# A nanobody against the strands of GrlR

A surface made mostly of β-strands poses an awkward chemical problem. It tends to offer few deep pockets, so a binder must fit low ridges of side chains and repay the cost of stripping water from polar groups. The site here, on the type III secretion negative regulator GrlR from an unclassified Bosea, mixes nonpolar patches with acidic and basic residues.

Target sequence, possibly one domain of the protein: MSVQAGTYRASFMTPLGAGTGVIVIQEGKARGGDSAMMYVGTYEEDDSSISAILTVTRHSNTPGIQSVFGVDNITAQFRGQVNGSLIELRGSSPQAPGIEMRATLTRLAD

Starting nanobody (VHH): QVQLVEYGGGSVQAGGYLRLSCVASGSNIDILFMGWYRQAPGKERELVASIFRRGTTIYADSVKGRFTISRDNAKNTVYLQMNSLKPEDTAVYYCAADNKYDDFKWYWGQGTQVTVSS

The two are predicted to dock like this:
Amino acid sequence: MSVQAGTYRASFMTPLGAGTGVIVIQEGKARGGDSAMMYVGTYEEDDSSISAILTVTRHSNTPGIQSVFGVDNITAQFRGQVNGSLIELRGSSPQAPGIEMRATLTRLAD
Amino acid sequence: QVQLVEYGGGSVQAGGYLRLSCVASGSNIDILFMGWYRQAPGKERELVASIFRRGTTIYADSVKGRFTISRDNAKNTVYLQMNSLKPEDTAVYYCAADNKYDDFKWYWGQGTQVTVSS
């Protein structure tokens, strides 16, 4: 029913590409990143549902690595479902119109 | 099935204040999140502040300490108190909402102009 606090592997994709990262989820806050991008966000649960707003910013200029949203600094909104240690999300942003992200978070650790 | 209408925009001198409100109406409403975005001419729309159903808030760094978001769940209304306004706050302010029953569909208002003169 509720999201478990912990460290999650994030697997995500859009029509522009796919990627993986790590995100820590605890007490309504989300923090994480991947090789190029940092994630900072806030979420709220409602039964088995989760709503989130995540700011994604580039922390490193890694050649050849492009944001899966196509922009380096973006605020995205997510809605999804919690199923035990698995969270499935869909997200979008007005800064990348027409692009939908699908993401799966798998709990790895506390 | 959700409509958002913004109120309270206008013109004010720097250092002044404004209060915006946004009312959600329609059928089958259960709003999980409401918030404010703004767009200045030639710039991308950016998050200003958001508030979730249970009161969790988010603020852009540029407005922290000056703006306060609140909501009245019984009225499906969100408020933005804007204090210590600066010319760089000049923008069209848009209300946004996430309705529980409309999976993955974000609703937007038509926007209200805020103009801060120096």

Numbering runs sequentially along each chain. All structures and outcomes were computed, with designs compared by their predicted interfaces rather than by experiment. Each step mutated the template, meaning the best design so far, and was judged against it.

## Step 1: F to I at position 52

The binder's F52, in CDR2, lay against target T42, E44, S51, A52 and I53. With isoleucine there, the design came out far ahead in the prediction and became the template. I52 kept all those contacts except T42, while binder F33 reached target S51 and binder S50 reached target I53. The smaller, branched side chain probably let its neighbors settle closer, outweighing losses that included the salt bridge from binder R53 to target D46.

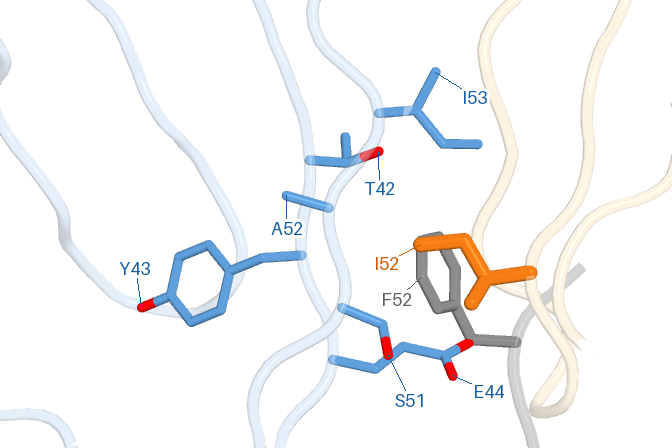
F to I at position 52, with the old side chain gray, the new one orange, and target residues including E44, S51 and I53 blue. These views use one predicted model apiece and draw its polar contacts as dashes; the discussion ignores those that don't recur across predictions.

## Step 2: I to R at position 51, F to Q at position 104

Binder I51 in CDR2 only grazed target I53, whereas F104 in CDR3 rested on target R79, R90, G91 and S92. The pair was expected to hurt badly. R51 stayed marginal, and Q104 hydrogen-bonded to the target's R90 backbone but left G91 and S92. Losing a flat aromatic face could explain this, as could putting a charge at a position that usually points into the nanobody core.

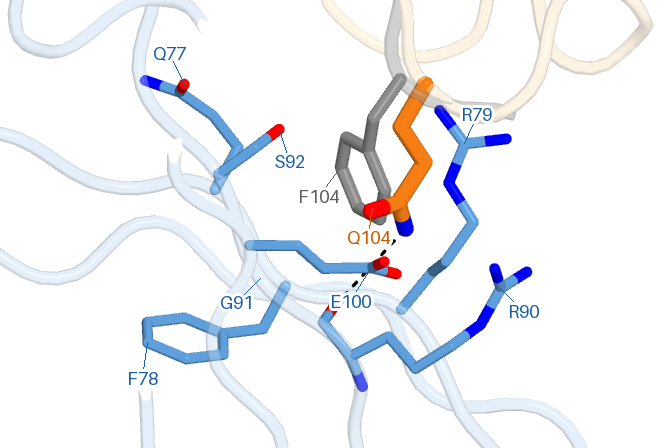
F to Q at position 104, beside target R79, R90, G91 and S92.

## Step 3: T to V at position 56

In CDR2, T56 touched target T42 and E44, hydrogen-bonding to E44 through both backbone and side chain. Valine fell far behind in the prediction. It preserved the packing and backbone bond but lost the side-chain bond. Since valine is nearly threonine's shape with a methyl replacing the hydroxyl, the likely cost was leaving the acidic E44 without that donor.

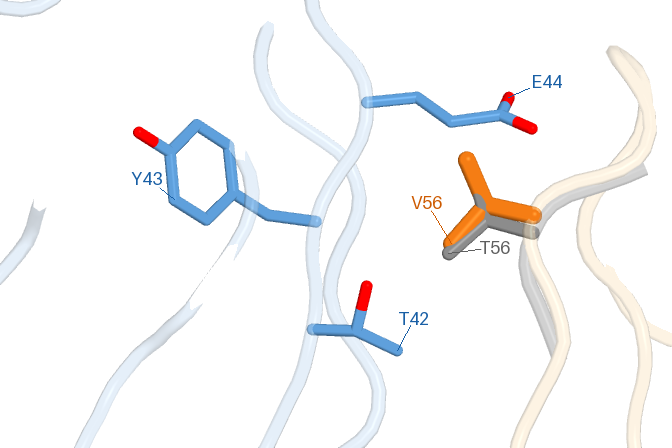
T to V at position 56, near target T42, Y43 and E44.

## Step 4: I to L at position 51

The template's I51, at the fringe of target I53, was now changed alone. The mutation was expected to hurt. L51 was equally peripheral, but binder S50 lost target I53 and binder T57 lost its backbone bond to target T42. The effect may have been indirect, through the way position 51 supports CDR2.

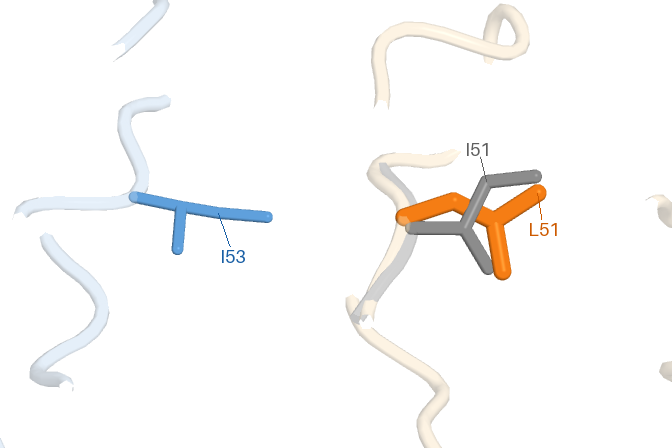
I to L at position 51, with target I53.

## Step 5: L to F at position 32, D to Y at position 103

L32 in CDR1 leaned on target R79, and D103 in CDR3 formed a salt bridge with target R90. The prediction put this pair about level with the template, which was retained. F32 still met R79, and Y103 lay against both arginines, but binder D98 also lost its bridge to R79. Aromatic rings pack well on arginine, which may have offset the lost charge pairs.

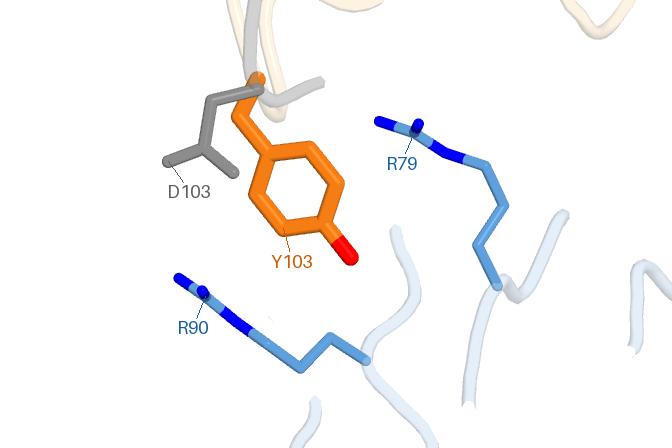
D to Y at position 103, beside target R79 and R90.

## Step 6: S to W at position 50, K to W at position 100

S50 in CDR2 contacted target I53, while K100 in CDR3 merely brushed target R79. The double tryptophan design came out behind in the prediction. Yet W50 spread across target I53, Q77 and P94, and W100 gained packing and a backbone bond with R79. Apart from binder T57 losing its bond to target T42, the contacts offered little explanation.

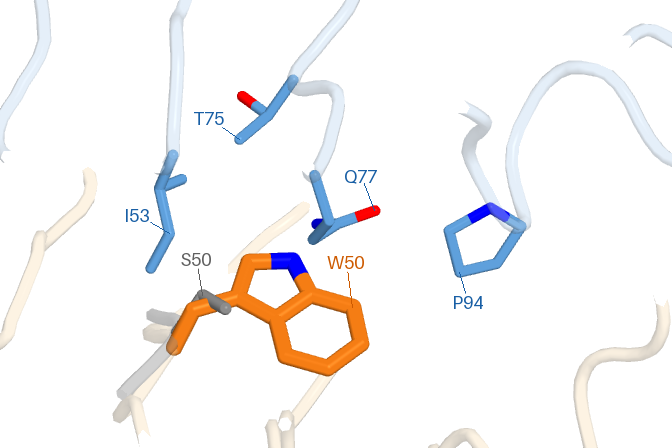
S to W at position 50, among target I53, T75, Q77 and P94.

## Step 7: G to I at position 55, F to H at position 104

G55 in CDR2 made a backbone hydrogen bond to target E44, and F104 covered target R79 and R90 through S92. Together the mutations were expected to hurt greatly. I55 kept the bond, while H104 left R79, reached target E100 and hydrogen-bonded to S92. A branched residue may have strained the glycine turn, or the smaller polar ring may have suited its patch poorly.

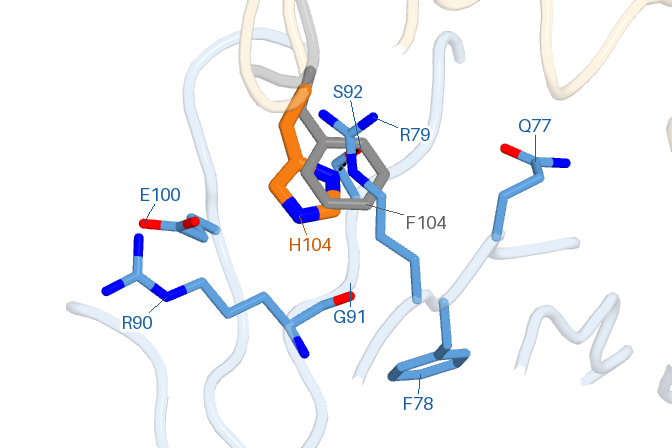
F to H at position 104, near target R79, R90, S92 and E100.

## Step 8: I to L at position 52, R to I at position 53

Binder I52 sat on target E44, S51, A52 and I53, while its neighbor R53 hardly met E44. This design landed far behind in the prediction. Both replacements touched the same residues as before, but binder F33 and S50 lost the contacts gained in step 1. Leucine's different branching may have spoiled the fit, though removing a positive charge near acidic target residues could also have mattered.

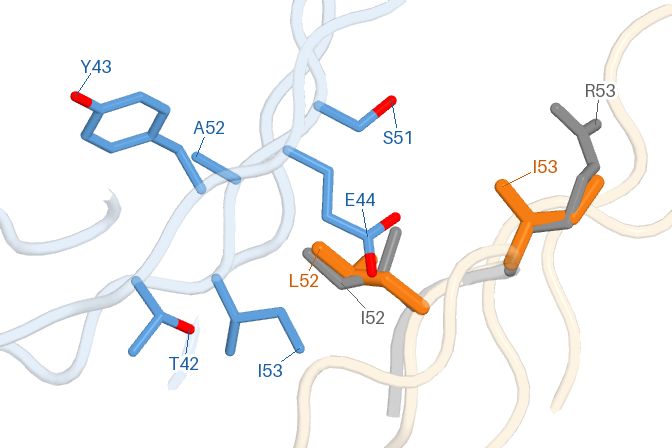
I to L at position 52 and R to I at position 53, facing target E44, S51 and I53.

## Step 9: G to N at position 55, F to W at position 104

Again the starting points were G55, bonded to target E44, and F104, on target R79 and R90 through S92. The predicted result was essentially a tie, so the template stayed. N55 lost the backbone bond, while W104 extended to target Q77, F78 and E100. Position 104 seemed to accept a large aromatic ring, although a gain there could have masked a loss at 55.

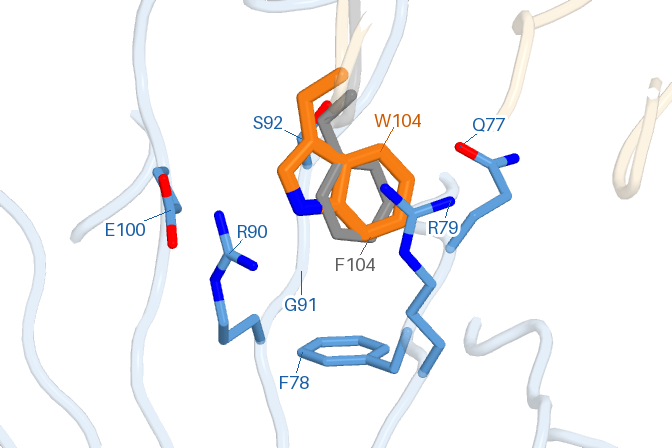
F to W at position 104, with target Q77 through R79, R90 through S92, and E100.

## Step 10: T to Q at position 57

T57 in CDR2 hydrogen-bonded through its backbone to target T42. Glutamine made no appreciable difference to the prediction and was not kept. Q57 scarcely reached T42, suggesting that this bond was dispensable, and that its loss in earlier steps probably did not explain their outcomes.

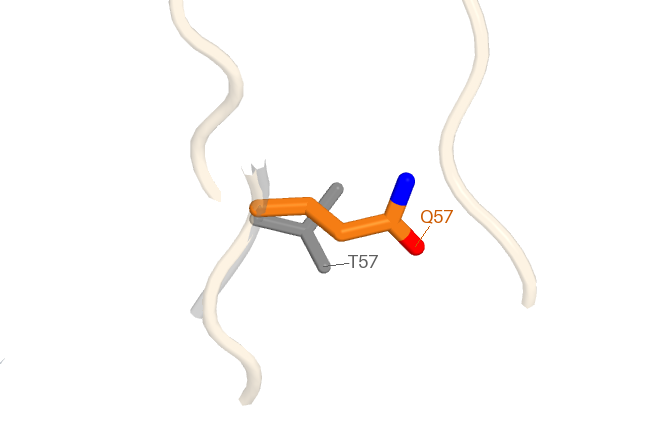
T to Q at position 57, with no target residue close enough to draw.

## Step 11: I to W at position 52

The template's I52 nestled against target E44 and S51 through I53. Tryptophan came out far behind, and the prediction could not place the binder reliably. There were no trustworthy contacts to read, but given that isoleucine had outperformed phenylalanine, the space was probably too tight for a still larger ring.

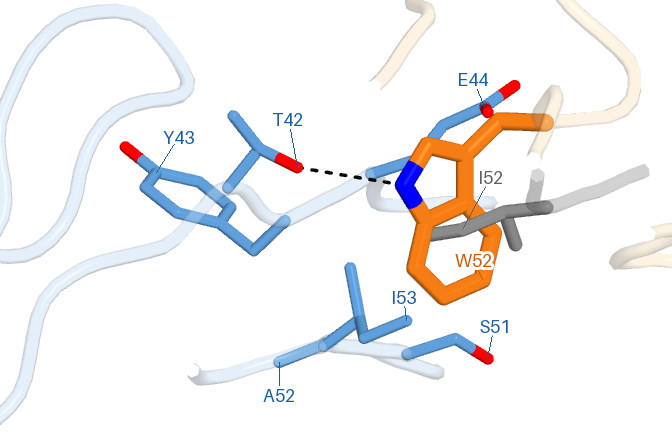
I to W at position 52, shown with target T42 through E44 and S51 through I53.

## Step 12: S to R at position 50, I to P at position 58

Binder S50 and I58, both in CDR2, shared target I53 as a packing partner. Changing them was expected to hurt severely, and no dependable binding arrangement emerged. Arginine may have crowded a charge against a nonpolar residue, or proline may have distorted the binder's strand.

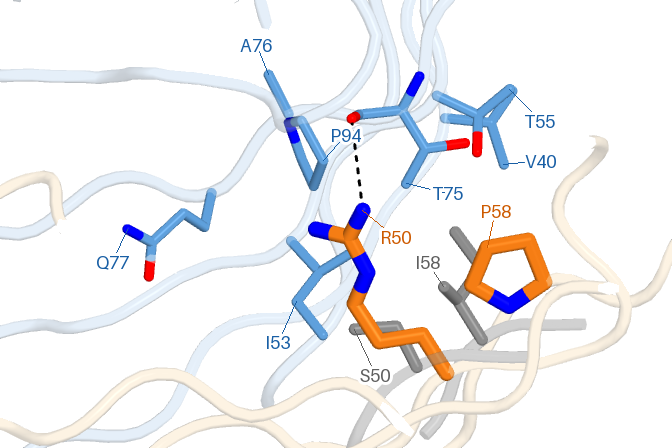
S to R at position 50 and I to P at position 58, around target I53, T55, T75 and Q77.

## Step 13: W to I at position 106

W106 in CDR3 spanned target Q77, S93 and P94 and hydrogen-bonded to S92. Isoleucine came out behind in the prediction. Of those partners, I106 retained only P94, presumably because it had neither the breadth of the indole ring nor its NH donor.

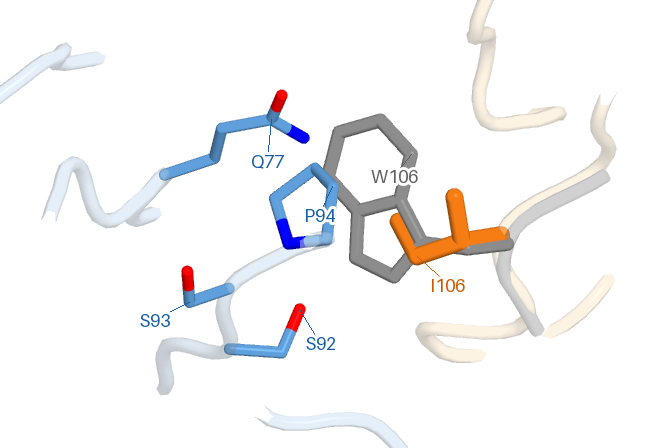
W to I at position 106, beside target Q77, S92, S93 and P94.

## Step 14: R to K at position 54, T to S at position 56

R54 in CDR2 packed against target E44 and D46, bonded to E44 and the E45 backbone, and formed a salt bridge with D46. T56 touched target T42 and bonded to E44. The pair was expected to help, and it became the new template. K54 gave up D46 but kept the other bonds, S56 preserved the hydroxyl bond that valine had lacked, and binder I52 reached target Y43. Slimmer side chains may have seated the loop better, though neither mutation was tested alone.

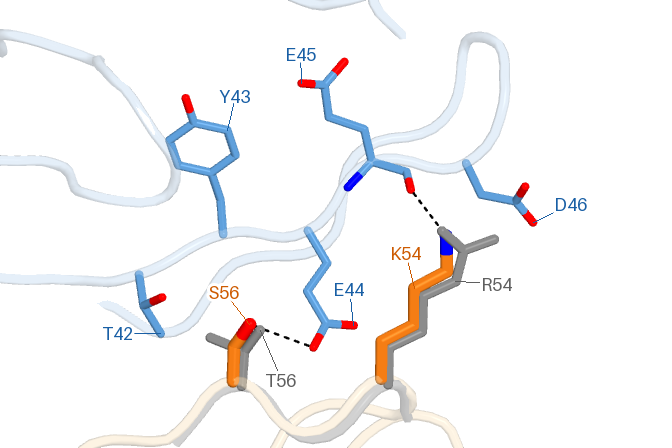
R to K at position 54 and T to S at position 56, along target T42 through D46.

## Step 15: I to L at position 29, K to R at position 105

Neither I29 in CDR1 nor K105 in CDR3 had a persistent contact with the target. The prediction was practically unchanged, and so the template stood. L29 and R105 likewise stayed clear, as might be expected of conservative mutations outside the interface.

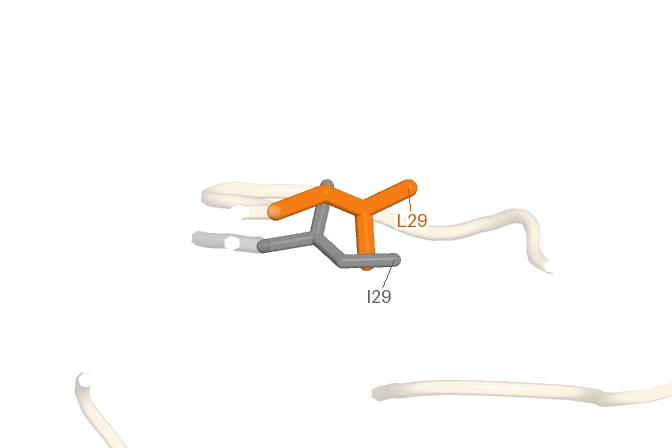
I to L at position 29, with no target residue near enough to show.

## Step 16: T to A at position 57, D to P at position 103

By now binder T57 only skimmed target T42, while D103 still paired with target R90. This combination came out ahead in the prediction and was carried forward. A57 remained marginal, P103 lost the salt bridge and just brushed target R79, and binder S50 gained a hydrogen bond to target Q77. Proline may have stiffened CDR3 in a useful shape, but its share could not be separated from alanine's.

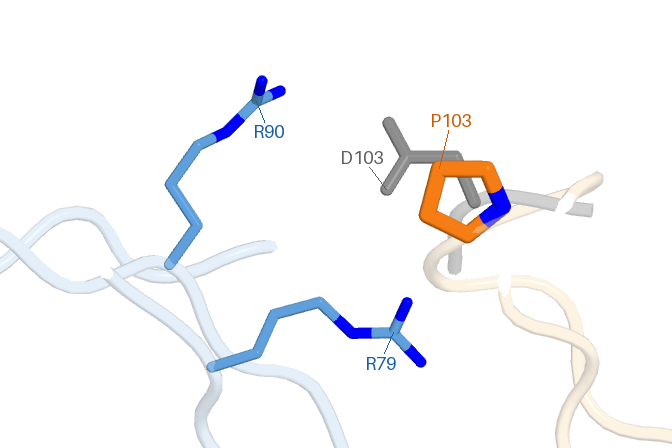
D to P at position 103, near target R79 and R90.

## Step 17: L to I at position 32

Binder L32 now touched target S51 as well as R79. Isoleucine was expected neither to help nor to hurt, and leucine stayed. I32 kept only R79, but binder F33 and K100 picked up contacts with that arginine, perhaps compensating.

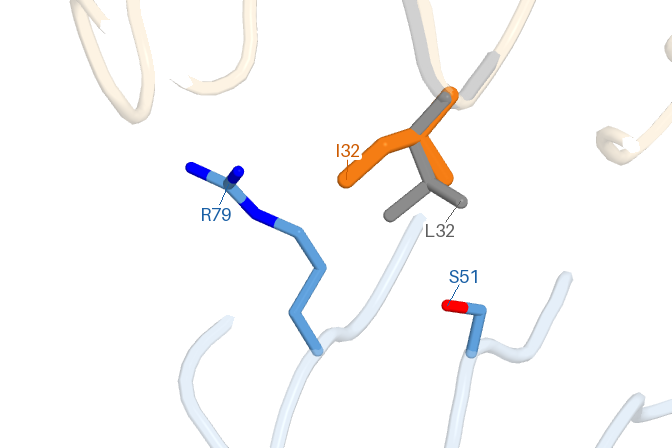
L to I at position 32, with target S51 and R79.

## The final design

The best design came from step 16 and carried I52, K54, S56, A57 and P103. It came out far ahead of the start in the prediction, with a confidently modelled interface.

Final sequence: QVQLVEYGGGSVQAGGYLRLSCVASGSNIDILFMGWYRQAPGKERELVASIIRKGSAIYADSVKGRFTISRDNAKNTVYLQMNSLKPEDTAVYYCAADNKYDPFKWYWGQGTQVTVSS

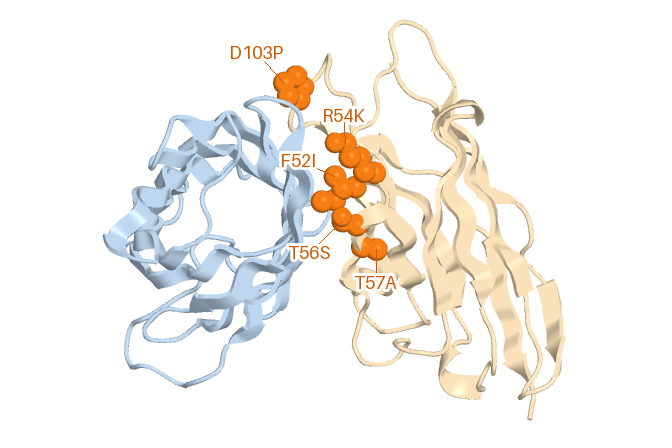
The final complex, with the target pale blue, the binder pale orange, and side chains that differ from the start as orange spheres.

## What this target wants from a binder

The predictions favored a compact, branched hydrophobe at binder position 52, with isoleucine fitting between target T42 through E44 and S51 through I53. They also favored a hydroxyl at 56 for target E44, which the binder's backbone at 54 through 56 engaged too. Keeping isoleucine at 51 was preferred despite its minimal contact.

In CDR3, the predictions favored tryptophan at 106, against target Q77 and S92 through P94. Paired mutations suggested a large aromatic at 104, over R79 and R90 through S92. Binder F33, S50 and I58 surrounded target I53, and D98 paired with target R79, though none was tested alone. Salt bridges to target D46 and R90 appeared dispensable.

The predictions argued against bulky rings at 52, a purely nonpolar replacement at 56 and a smaller aliphatic residue at 106. Less certainly, they discouraged large residues at 50, proline at 58 and smaller polar residues at 104. Overall, they favored a close fit over simply adding contacts.